User: The target is a DUF1797 domain-containing protein from Eremococcus coleocola: MSRSALSHIIKRLEIMQLSESDELRRFEVDDQEKCTVRWQAQTGLFILHDLDRDAYYYFDNLDLVAIEIYELLG

The starting antibody Fv is: VH: QVQLVQSGAEVKKPGASVKVSCKASGYTFTDYDIGWFRQAPGQGLEWIGDIYPHRGVTNYNEIFKGKATMTADTSTNTAYMELSSLRSEDTAVYYCSRDPGPGTLDYWGQGTLVTVSS VL: DIQMTQRPDSLSASVGDRVTMSCKSSQSLRPPGIDQAMLTWYQQKPGQPPKLLIYWTSNRESGVPDRFSGSGSGTDFTFTISSLQPEDIATYYCQNSLQRPTTFGQGTKVEIK

The two are predicted to dock like this:
């Protein structure tokens, strides 16, 4: 596991939690969108959209969604 | 302010097609799914499908596969739904809606009445 | 597919009354590992599109009056209007927001006596 890659993902998720906006964030490999993540403050959940499977996953833990994003990015 | 403005009412004969438009404004169109629903007179709501405009990824209710076709034009912030081979039981109000996450349909278009009569 | 059943089909009450209706899903609406169920409530007035009231069982949408509330478990849900107002005449729908196809209950029509 690259410390830089996972650390980058974690930092982006932390910024999302501090935002007043529920903006969608896109995660890509070689300009191909692999997933999107949205922070929903009202429920305390990250909403991850796995674009290859076209499936939604929900996380109440930042570290868990970060690991999932890392795995989806390969 | 988020708005979804749909095209006007249509009257069609059986066997025809109709294309309903849904023009979005007040938000980043490519960040949200657009869902399509129908409501027959005096009935509840039925999900037709959804589209992710950024990628054009579509999901259809099995009962509408081959019947409905959804597209999105990101240059005009407009989603479209076309119904083919119309029958009288397709008479309904058709709605588009914005979905910031699965099934949380926070904004809806005003509805488009499609009447199919022989 | 997840079936959604609402009760009653209709009800009639006086202004100021507490109104309660139920929604039951054929399967749990809780995503894996999450202690919240993905059940959504909408209000639809005649001639209008649905309006989102409550999402994830009990979370009130912004701008929705606090007389509207929701509660429930993974399959059994309750929607309550604590003090019915004349403008609350509408049909109320519950929705499975967990998985496709997203499905709605048949609605509960609320009228004023």
């Amino acid at each position: 596991m690259s410390r830089s890659a996972l650390s980058h993902i974690i930092k982006r998720l932390e910024i999302m939690q501090l935002s007043e906006s529920d903006e969608l964030r896109r995660f890509e490999v070689d300009d191909q969108e692999k997933c999107t993540v949205r922070w929903q403050a009202q429920t305390g959940l990250f909403i991850l959209h796995d674009l290859d499977r076209d499936a939604y996953y929900y996380f109440d833990n930042l570290d868990l969604v970060a690991i999932e994003i890392y795995e989806l990015l390969g | 302010q988020v708005q979804l403005v749909q095209s006007g009412a249509e009257v069609k004969k059986p066997g025809a097609s109709v294309k309903v438009s849904c023009k979005a404004s007040g938000y980043t169109f490519t960040d949200y799914d657009i869902g399509w629903f129908r409501q027959a007179p005096g009935q509840g709501l039925e999900w037709i499908g959804d589209i992710y405009p950024h990628r054009g990824v579509t999901n259809y209710n099995e009962i509408f596969k081959g019947k409905a076709t959804m597209t999105a034009d990101t240059s005009t912030n407009t989603a479209y739904m076309e119904l083919s081979s119309l029958r009288s039981e397709d008479t309904a109000v058709y709605y588009c809606s914005r979905d910031p996450g699965p099934g949380t349909l926070d904004y809806w278009g005003q509805g488009t009445l499609v009447t199919v009569s022989s | 597919d997840i079936q959604m059943t609402q009760r009653p089909d209709s009800l009639s009450a006086s202004v100021g009354d507490r109104v309660t209706m139920s929604c039951k899903s054929s399967q749990s609406l809780r995503p894996p590992g999450i202690d919240q169920a993905m059940l959504t409530w909408y209000q639809q007035k005649p001639g209008q599109p649905p309006k989102l009231l409550i999402y994830w069982t009990s979370n009130r949408e912004s701008g929705v009056p606090d007389r509207f509330s929701g509660s429930g478990s993974g399959t059994d849900f309750t929607f309550t209007i604590s003090s019915l107002q004349p403008e609350d005449i509408a049909t109320y729908y519950c929705q499975n927001s967990l998985q496709r196809p997203t499905t709605f209950g048949q609605g509960t029509k609320v009228e004023i006596k």

Where do they meet?

Model: Mostly along the target's strands, at charged Arg26, Glu33, Arg38 and Asp54 and aromatic Tyr56 and Tyr58, plus a loop bearing Gln42 and Thr43. All structures and binding changes here are computed predictions, not observations. Antibody residues are marked HC (heavy chain) or LC (light chain); unmarked residues are the target's. Numbering runs sequentially along each chain.

User: What about tryptophan in place of HC Tyr32?

Model: The tyrosine rests against Arg38. This mutation is expected to reduce affinity relative to the incumbent, the best design so far. No reliable pose emerges, so crowding by the larger ring is only a guess.

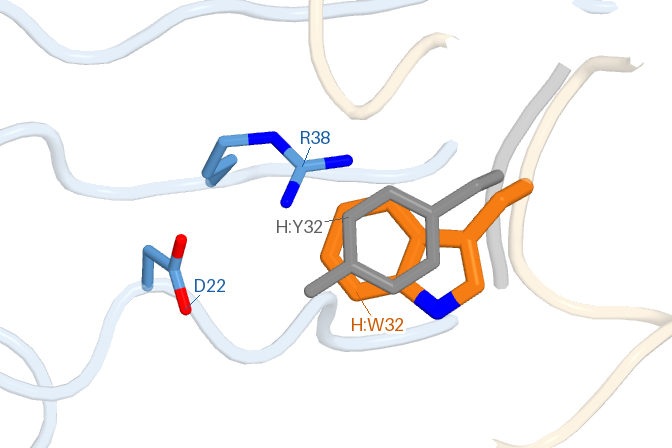
Tryptophan (orange) in place of HC Tyr32 (gray), with target Asp22 and Arg38 (blue). Only one of the repeated predictions is pictured each time, with dashes for its possible hydrogen bonds; only those that persist from model to model count as bonds in the text.

User: Histidine in place of HC Tyr52, leucine in place of LC Ile34 and tryptophan in place of LC Met38?

Model: HC Tyr52 hydrogen-bonds to Glu33 and touches Leu51. Both LC residues contact Tyr58, the isoleucine also Leu45. The candidate is expected to reduce affinity greatly. Its placement is uncertain, and no single mutation can be blamed.

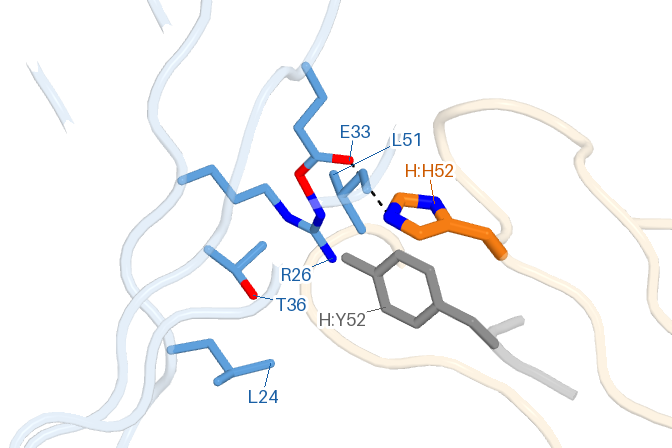
Histidine in place of HC Tyr52, with target Glu33 and Leu51.

User: Isoleucine in place of HC Asp31, phenylalanine in place of LC Ile34 and histidine in place of LC Asn59?

Model: HC Asp31 touches Leu24, salt-bridges Arg26 and makes a backbone hydrogen bond to Arg38. LC Ile34 meets Leu45 and Tyr58; LC Asn59 grazes Gln42 and Thr43. Sharply reduced affinity is expected. Losing the salt bridge may contribute, but there is no dependable pose to check.

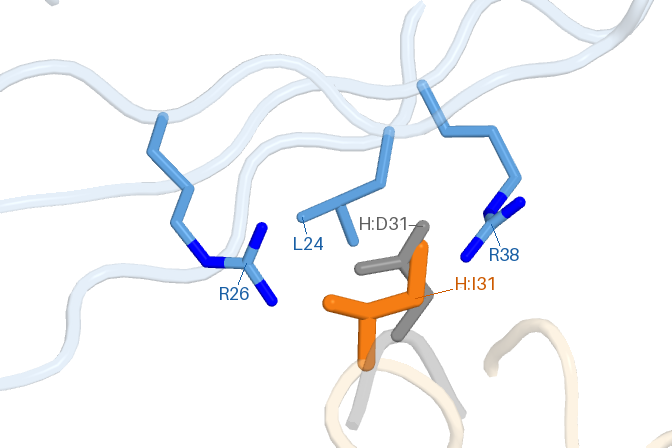
Isoleucine in place of HC Asp31, overlaid on the earlier pose, with target Leu24, Arg26 and Arg38.

User: Glycine in place of HC Pro100?

Model: The proline's backbone hydrogen-bonds to Arg38. This mutation is expected to reduce affinity greatly. The resulting geometry is unresolved; perhaps proline's rigidity holds the loop in position.

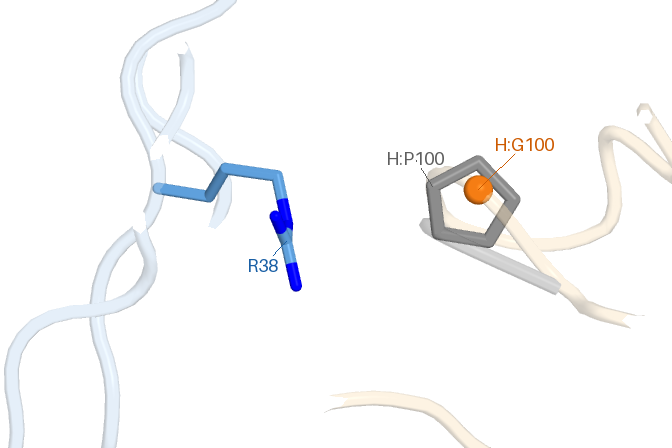
Glycine in place of HC Pro100, overlaid on the earlier pose, with target Arg38.

User: Serine in place of HC Pro102?

Model: This proline lies against Tyr56 and Tyr58. Serine is expected to enhance affinity, making this candidate the incumbent. It only brushes Gln40, Ile47 and Tyr58, but the HC Gly101 backbone gains a hydrogen bond to Tyr58, HC Tyr52 reaches His49, and LC Ile34 reaches Phe59. A freer loop may settle better.

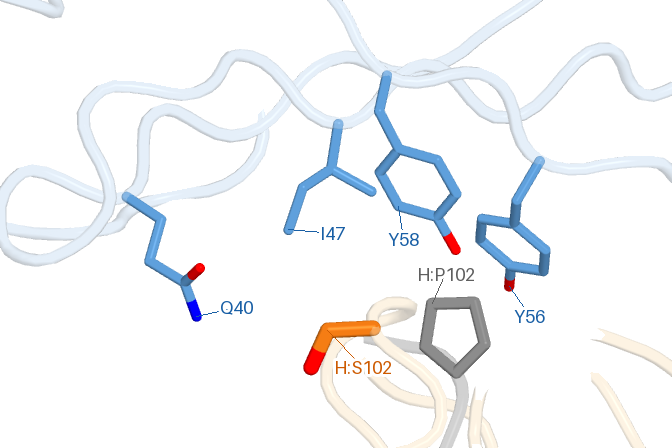
Serine in place of HC Pro102, with target Gln40, Ile47, Tyr56 and Tyr58.

User: Tyrosine in place of LC Asn59?

Model: The asparagine skims Gln42 and Thr43. Tyrosine is expected to reduce affinity steeply. Without a trustworthy pose, contacts cannot explain why.

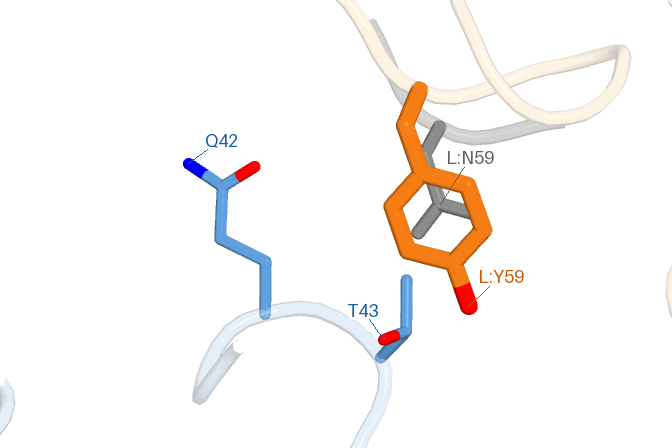
Tyrosine in place of LC Asn59, with target Gln42 and Thr43.

User: That same mutation, with aspartate in place of HC Tyr52 and serine in place of LC Gln36?

Model: LC Asn59 is as before. HC Tyr52 now hydrogen-bonds to Arg26 and Glu33 and touches His49 and Leu51; LC Gln36 bonds to Thr43's backbone. The trio is expected to enhance affinity and is carried forward.

LC Tyr59 settles against Gln42 and Thr43, the aspartate grazes His49, and the serine has no lasting contact. HC Arg55 gains Leu51 and LC Trp56 bonds to Gln40, while LC Ile34 loses Leu45. Since the tyrosine fares badly alone, the smaller companions may let the interface shift to accommodate it.

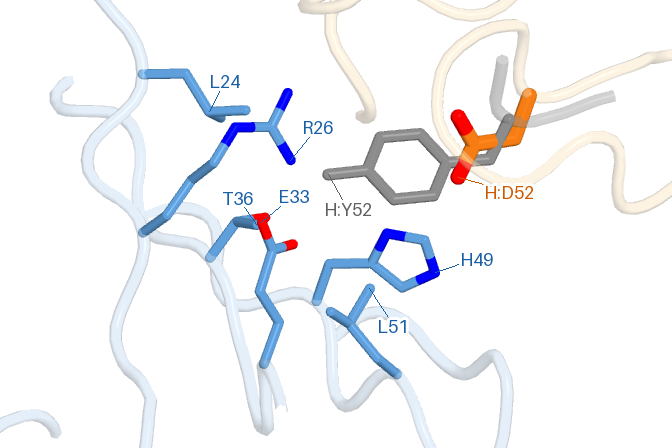
Aspartate in place of HC Tyr52, with target Arg26, Glu33, His49 and Leu51.

User: Arginine in place of HC Asp33, phenylalanine in place of HC Leu105 and asparagine in place of LC Asp35?

Model: Only HC Asp33 has a steady contact, a hydrogen bond to Tyr56. Enhanced affinity is expected, and this becomes the incumbent. The arginine salt-bridges Asp54 and lies against Tyr56; the other two stay off the target. HC His54 gains a hydrogen bond to Arg26 and HC Arg55 one to His49, while LC Trp56 loses its bond to Gln40. Positive charge near Asp54 plausibly helps, though arginine's contribution is not isolated.

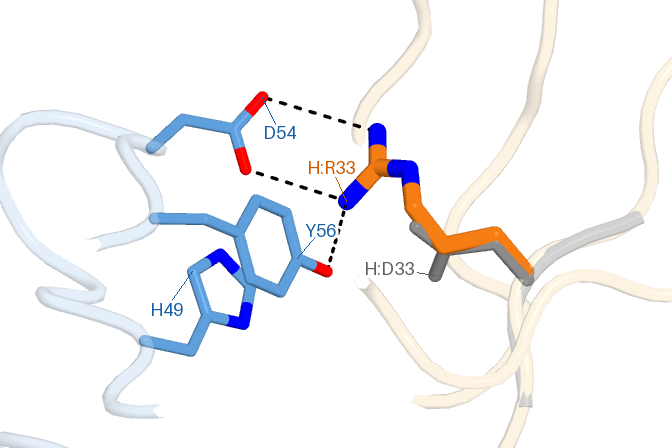
Arginine in place of HC Asp33, with target His49, Asp54 and Tyr56.

User: Threonine in place of HC Gly103?

Model: The glycine has no persistent target contact. The mutation is expected to reduce affinity. Threonine makes none either, so its branched side chain may restrict the loop's shape.

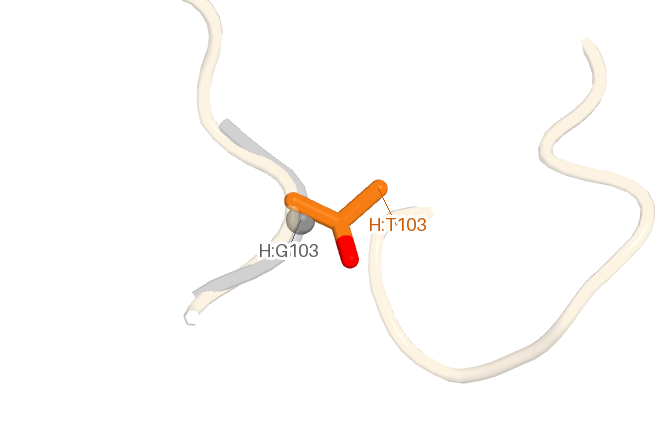
Threonine in place of HC Gly103, with no target residue close enough to draw.

User: That threonine, plus proline in place of HC Gly101 and glutamine in place of LC Glu61?

Model: Only HC Gly101 engages the target, through its backbone bond to Tyr58. This candidate is expected to reduce affinity greatly. Proline trades that bond for contact with Ile47 and Tyr56, threonine grazes Gln40, and glutamine stays clear. HC Ser102 presses against Gln40, but hydrogen bonds vanish from HC Thr30 to Arg26 and from HC Tyr32 and HC Pro100 to Arg38. The added packing apparently cannot compensate.

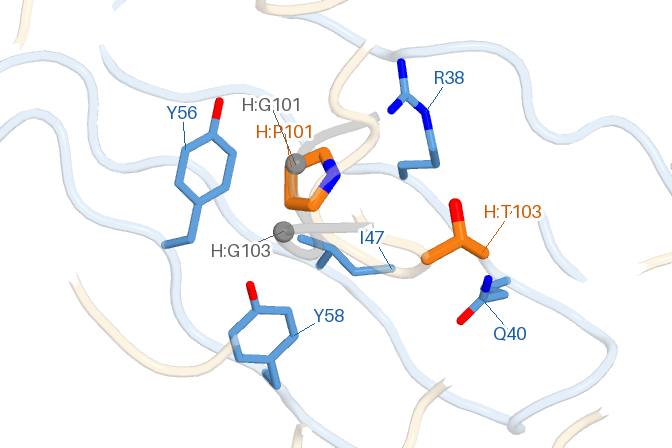
Proline and threonine in place of HC Gly101 and HC Gly103, with target Arg38, Gln40, Ile47, Tyr56 and Tyr58.

User: Proline in place of HC Gly101 alone?

Model: Again the glycine bonds to Tyr58. Greatly reduced affinity is expected. Proline meets Tyr56 and LC Arg100 salt-bridges Asp54, but the Tyr58 bond disappears, HC Pro100 loses Arg38, and HC Arg55 loses its His49 bond. Proline, rigid and lacking a backbone NH, probably disrupts the loop's hydrogen bonding.

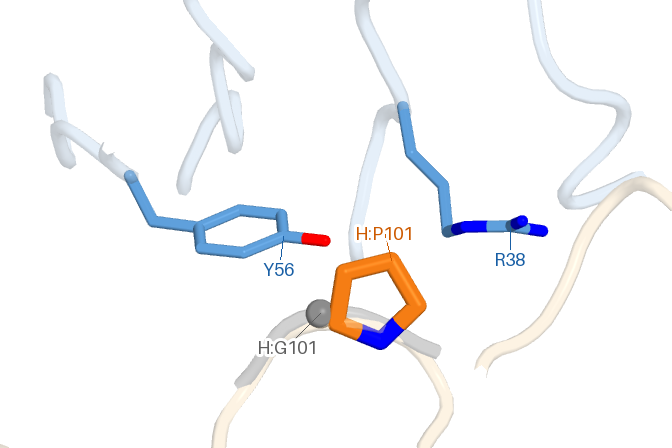
Proline in place of HC Gly101, with target Arg38 and Tyr56.

User: That proline, with leucine in place of both LC Gly33 and LC Ser36?

Model: HC Gly101 bonds to Tyr58, LC Gly33 brushes Asp60, and LC Ser36 has no stable contact. The combination is expected to reduce affinity, though less than proline alone. Proline again swaps Tyr58 for Tyr56, and HC Pro100 loses packing against Arg38. LC Leu33 meets Phe59, LC Leu36 grazes Leu45, and LC Ile34 regains Leu45, hydrophobic contacts that may soften the loss.

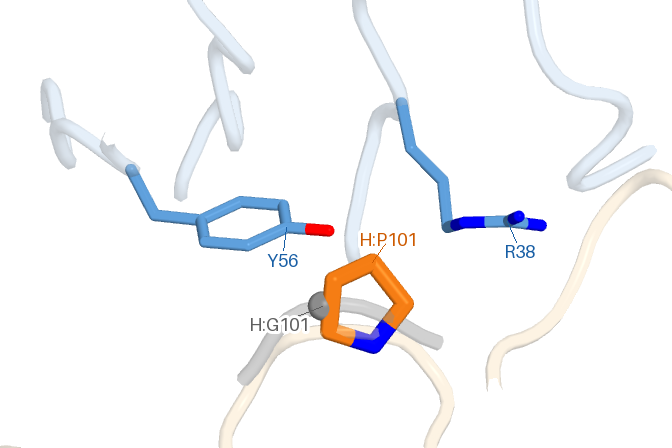
Proline in place of HC Gly101 in this combination, with target Arg38 and Tyr56.

User: Isoleucine in place of LC Pro32?

Model: The proline scarcely reaches Tyr58. Affinity is expected to stay about level, so the incumbent stands. Isoleucine's contact is equally faint, suggesting a peripheral position.

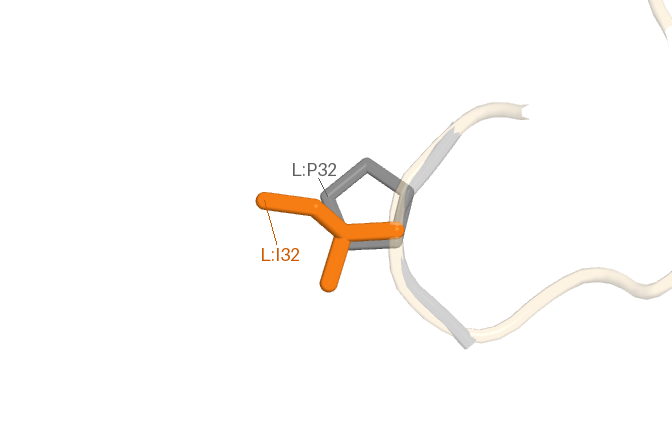
Isoleucine in place of LC Pro32, with no target residue close enough to draw.

User: Glutamine in place of HC Thr30, isoleucine in place of HC Pro100 and phenylalanine in place of LC Arg100?

Model: The threonine's backbone bonds to Arg26, the proline bonds to and leans on Arg38, and the arginine skims Asp54. Together the mutations are expected to reduce affinity sharply. No clear pose results; losing the proline is suspect, given the earlier glycine result.

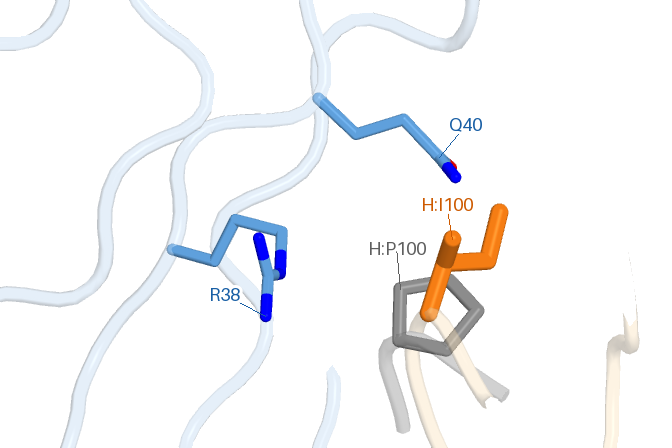
Isoleucine in place of HC Pro100, with target Arg38 and Gln40.

User: Threonine in place of HC Gly103, with leucine in place of both LC Gly33 and LC Ser36?

Model: Among these, only LC Gly33 reaches the target, faintly, at Asp60. Essentially unchanged affinity is expected, and the incumbent stays. Only LC Leu33 makes steady contact, with Phe59, possibly offsetting the threonine's cost.

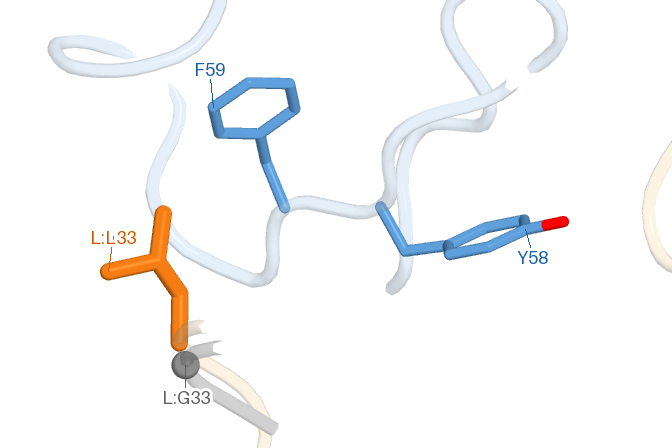
Leucine in place of LC Gly33, with target Tyr58 and Phe59.

User: Which design is best overall?

Model: The incumbent carrying HC Arg33, HC Asp52, HC Ser102, HC Phe105, LC Asn35, LC Ser36 and LC Tyr59, a set expected to enhance affinity greatly over the start: VH: QVQLVQSGAEVKKPGASVKVSCKASGYTFTDYRIGWFRQAPGQGLEWIGDIDPHRGVTNYNEIFKGKATMTADTSTNTAYMELSSLRSEDTAVYYCSRDPGSGTFDYWGQGTLVTVSS VL: DIQMTQRPDSLSASVGDRVTMSCKSSQSLRPPGINSAMLTWYQQKPGQPPKLLIYWTSYRESGVPDRFSGSGSGTDFTFTISSLQPEDIATYYCQNSLQRPTTFGQGTKVEIK

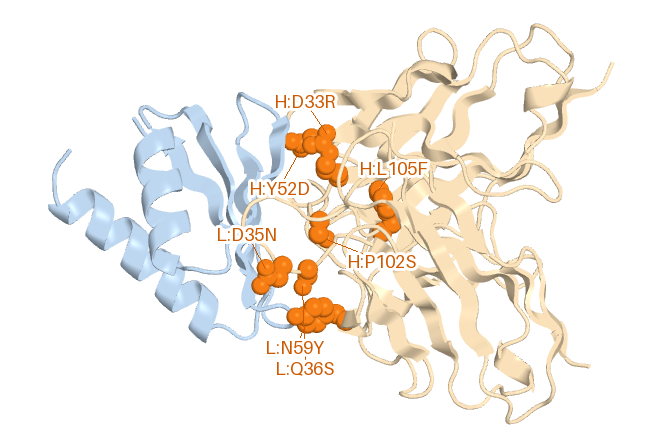
The final complex, target pale blue and binder pale orange, with changed side chains as orange spheres.

User: What does this target want from a binder?

Model: The predictions favor matched charges: acidic HC Asp31 facing Arg26, and basic HC Arg33 and HC Arg55 facing Asp54. They favor HC Tyr32 and HC Pro100 against Arg38, followed by a flexible glycine-serine-glycine stretch whose backbone bonds to Tyr58. Hydrophobic LC Pro31, LC Ile34, LC Met38 and LC Trp56 surround Tyr58, while LC Tyr59 suits Gln42 and Thr43 only alongside its companion mutations. They disfavor replacing HC Pro100, tryptophan in place of HC Tyr32, and stiffening the loop at HC Gly101 or HC Gly103.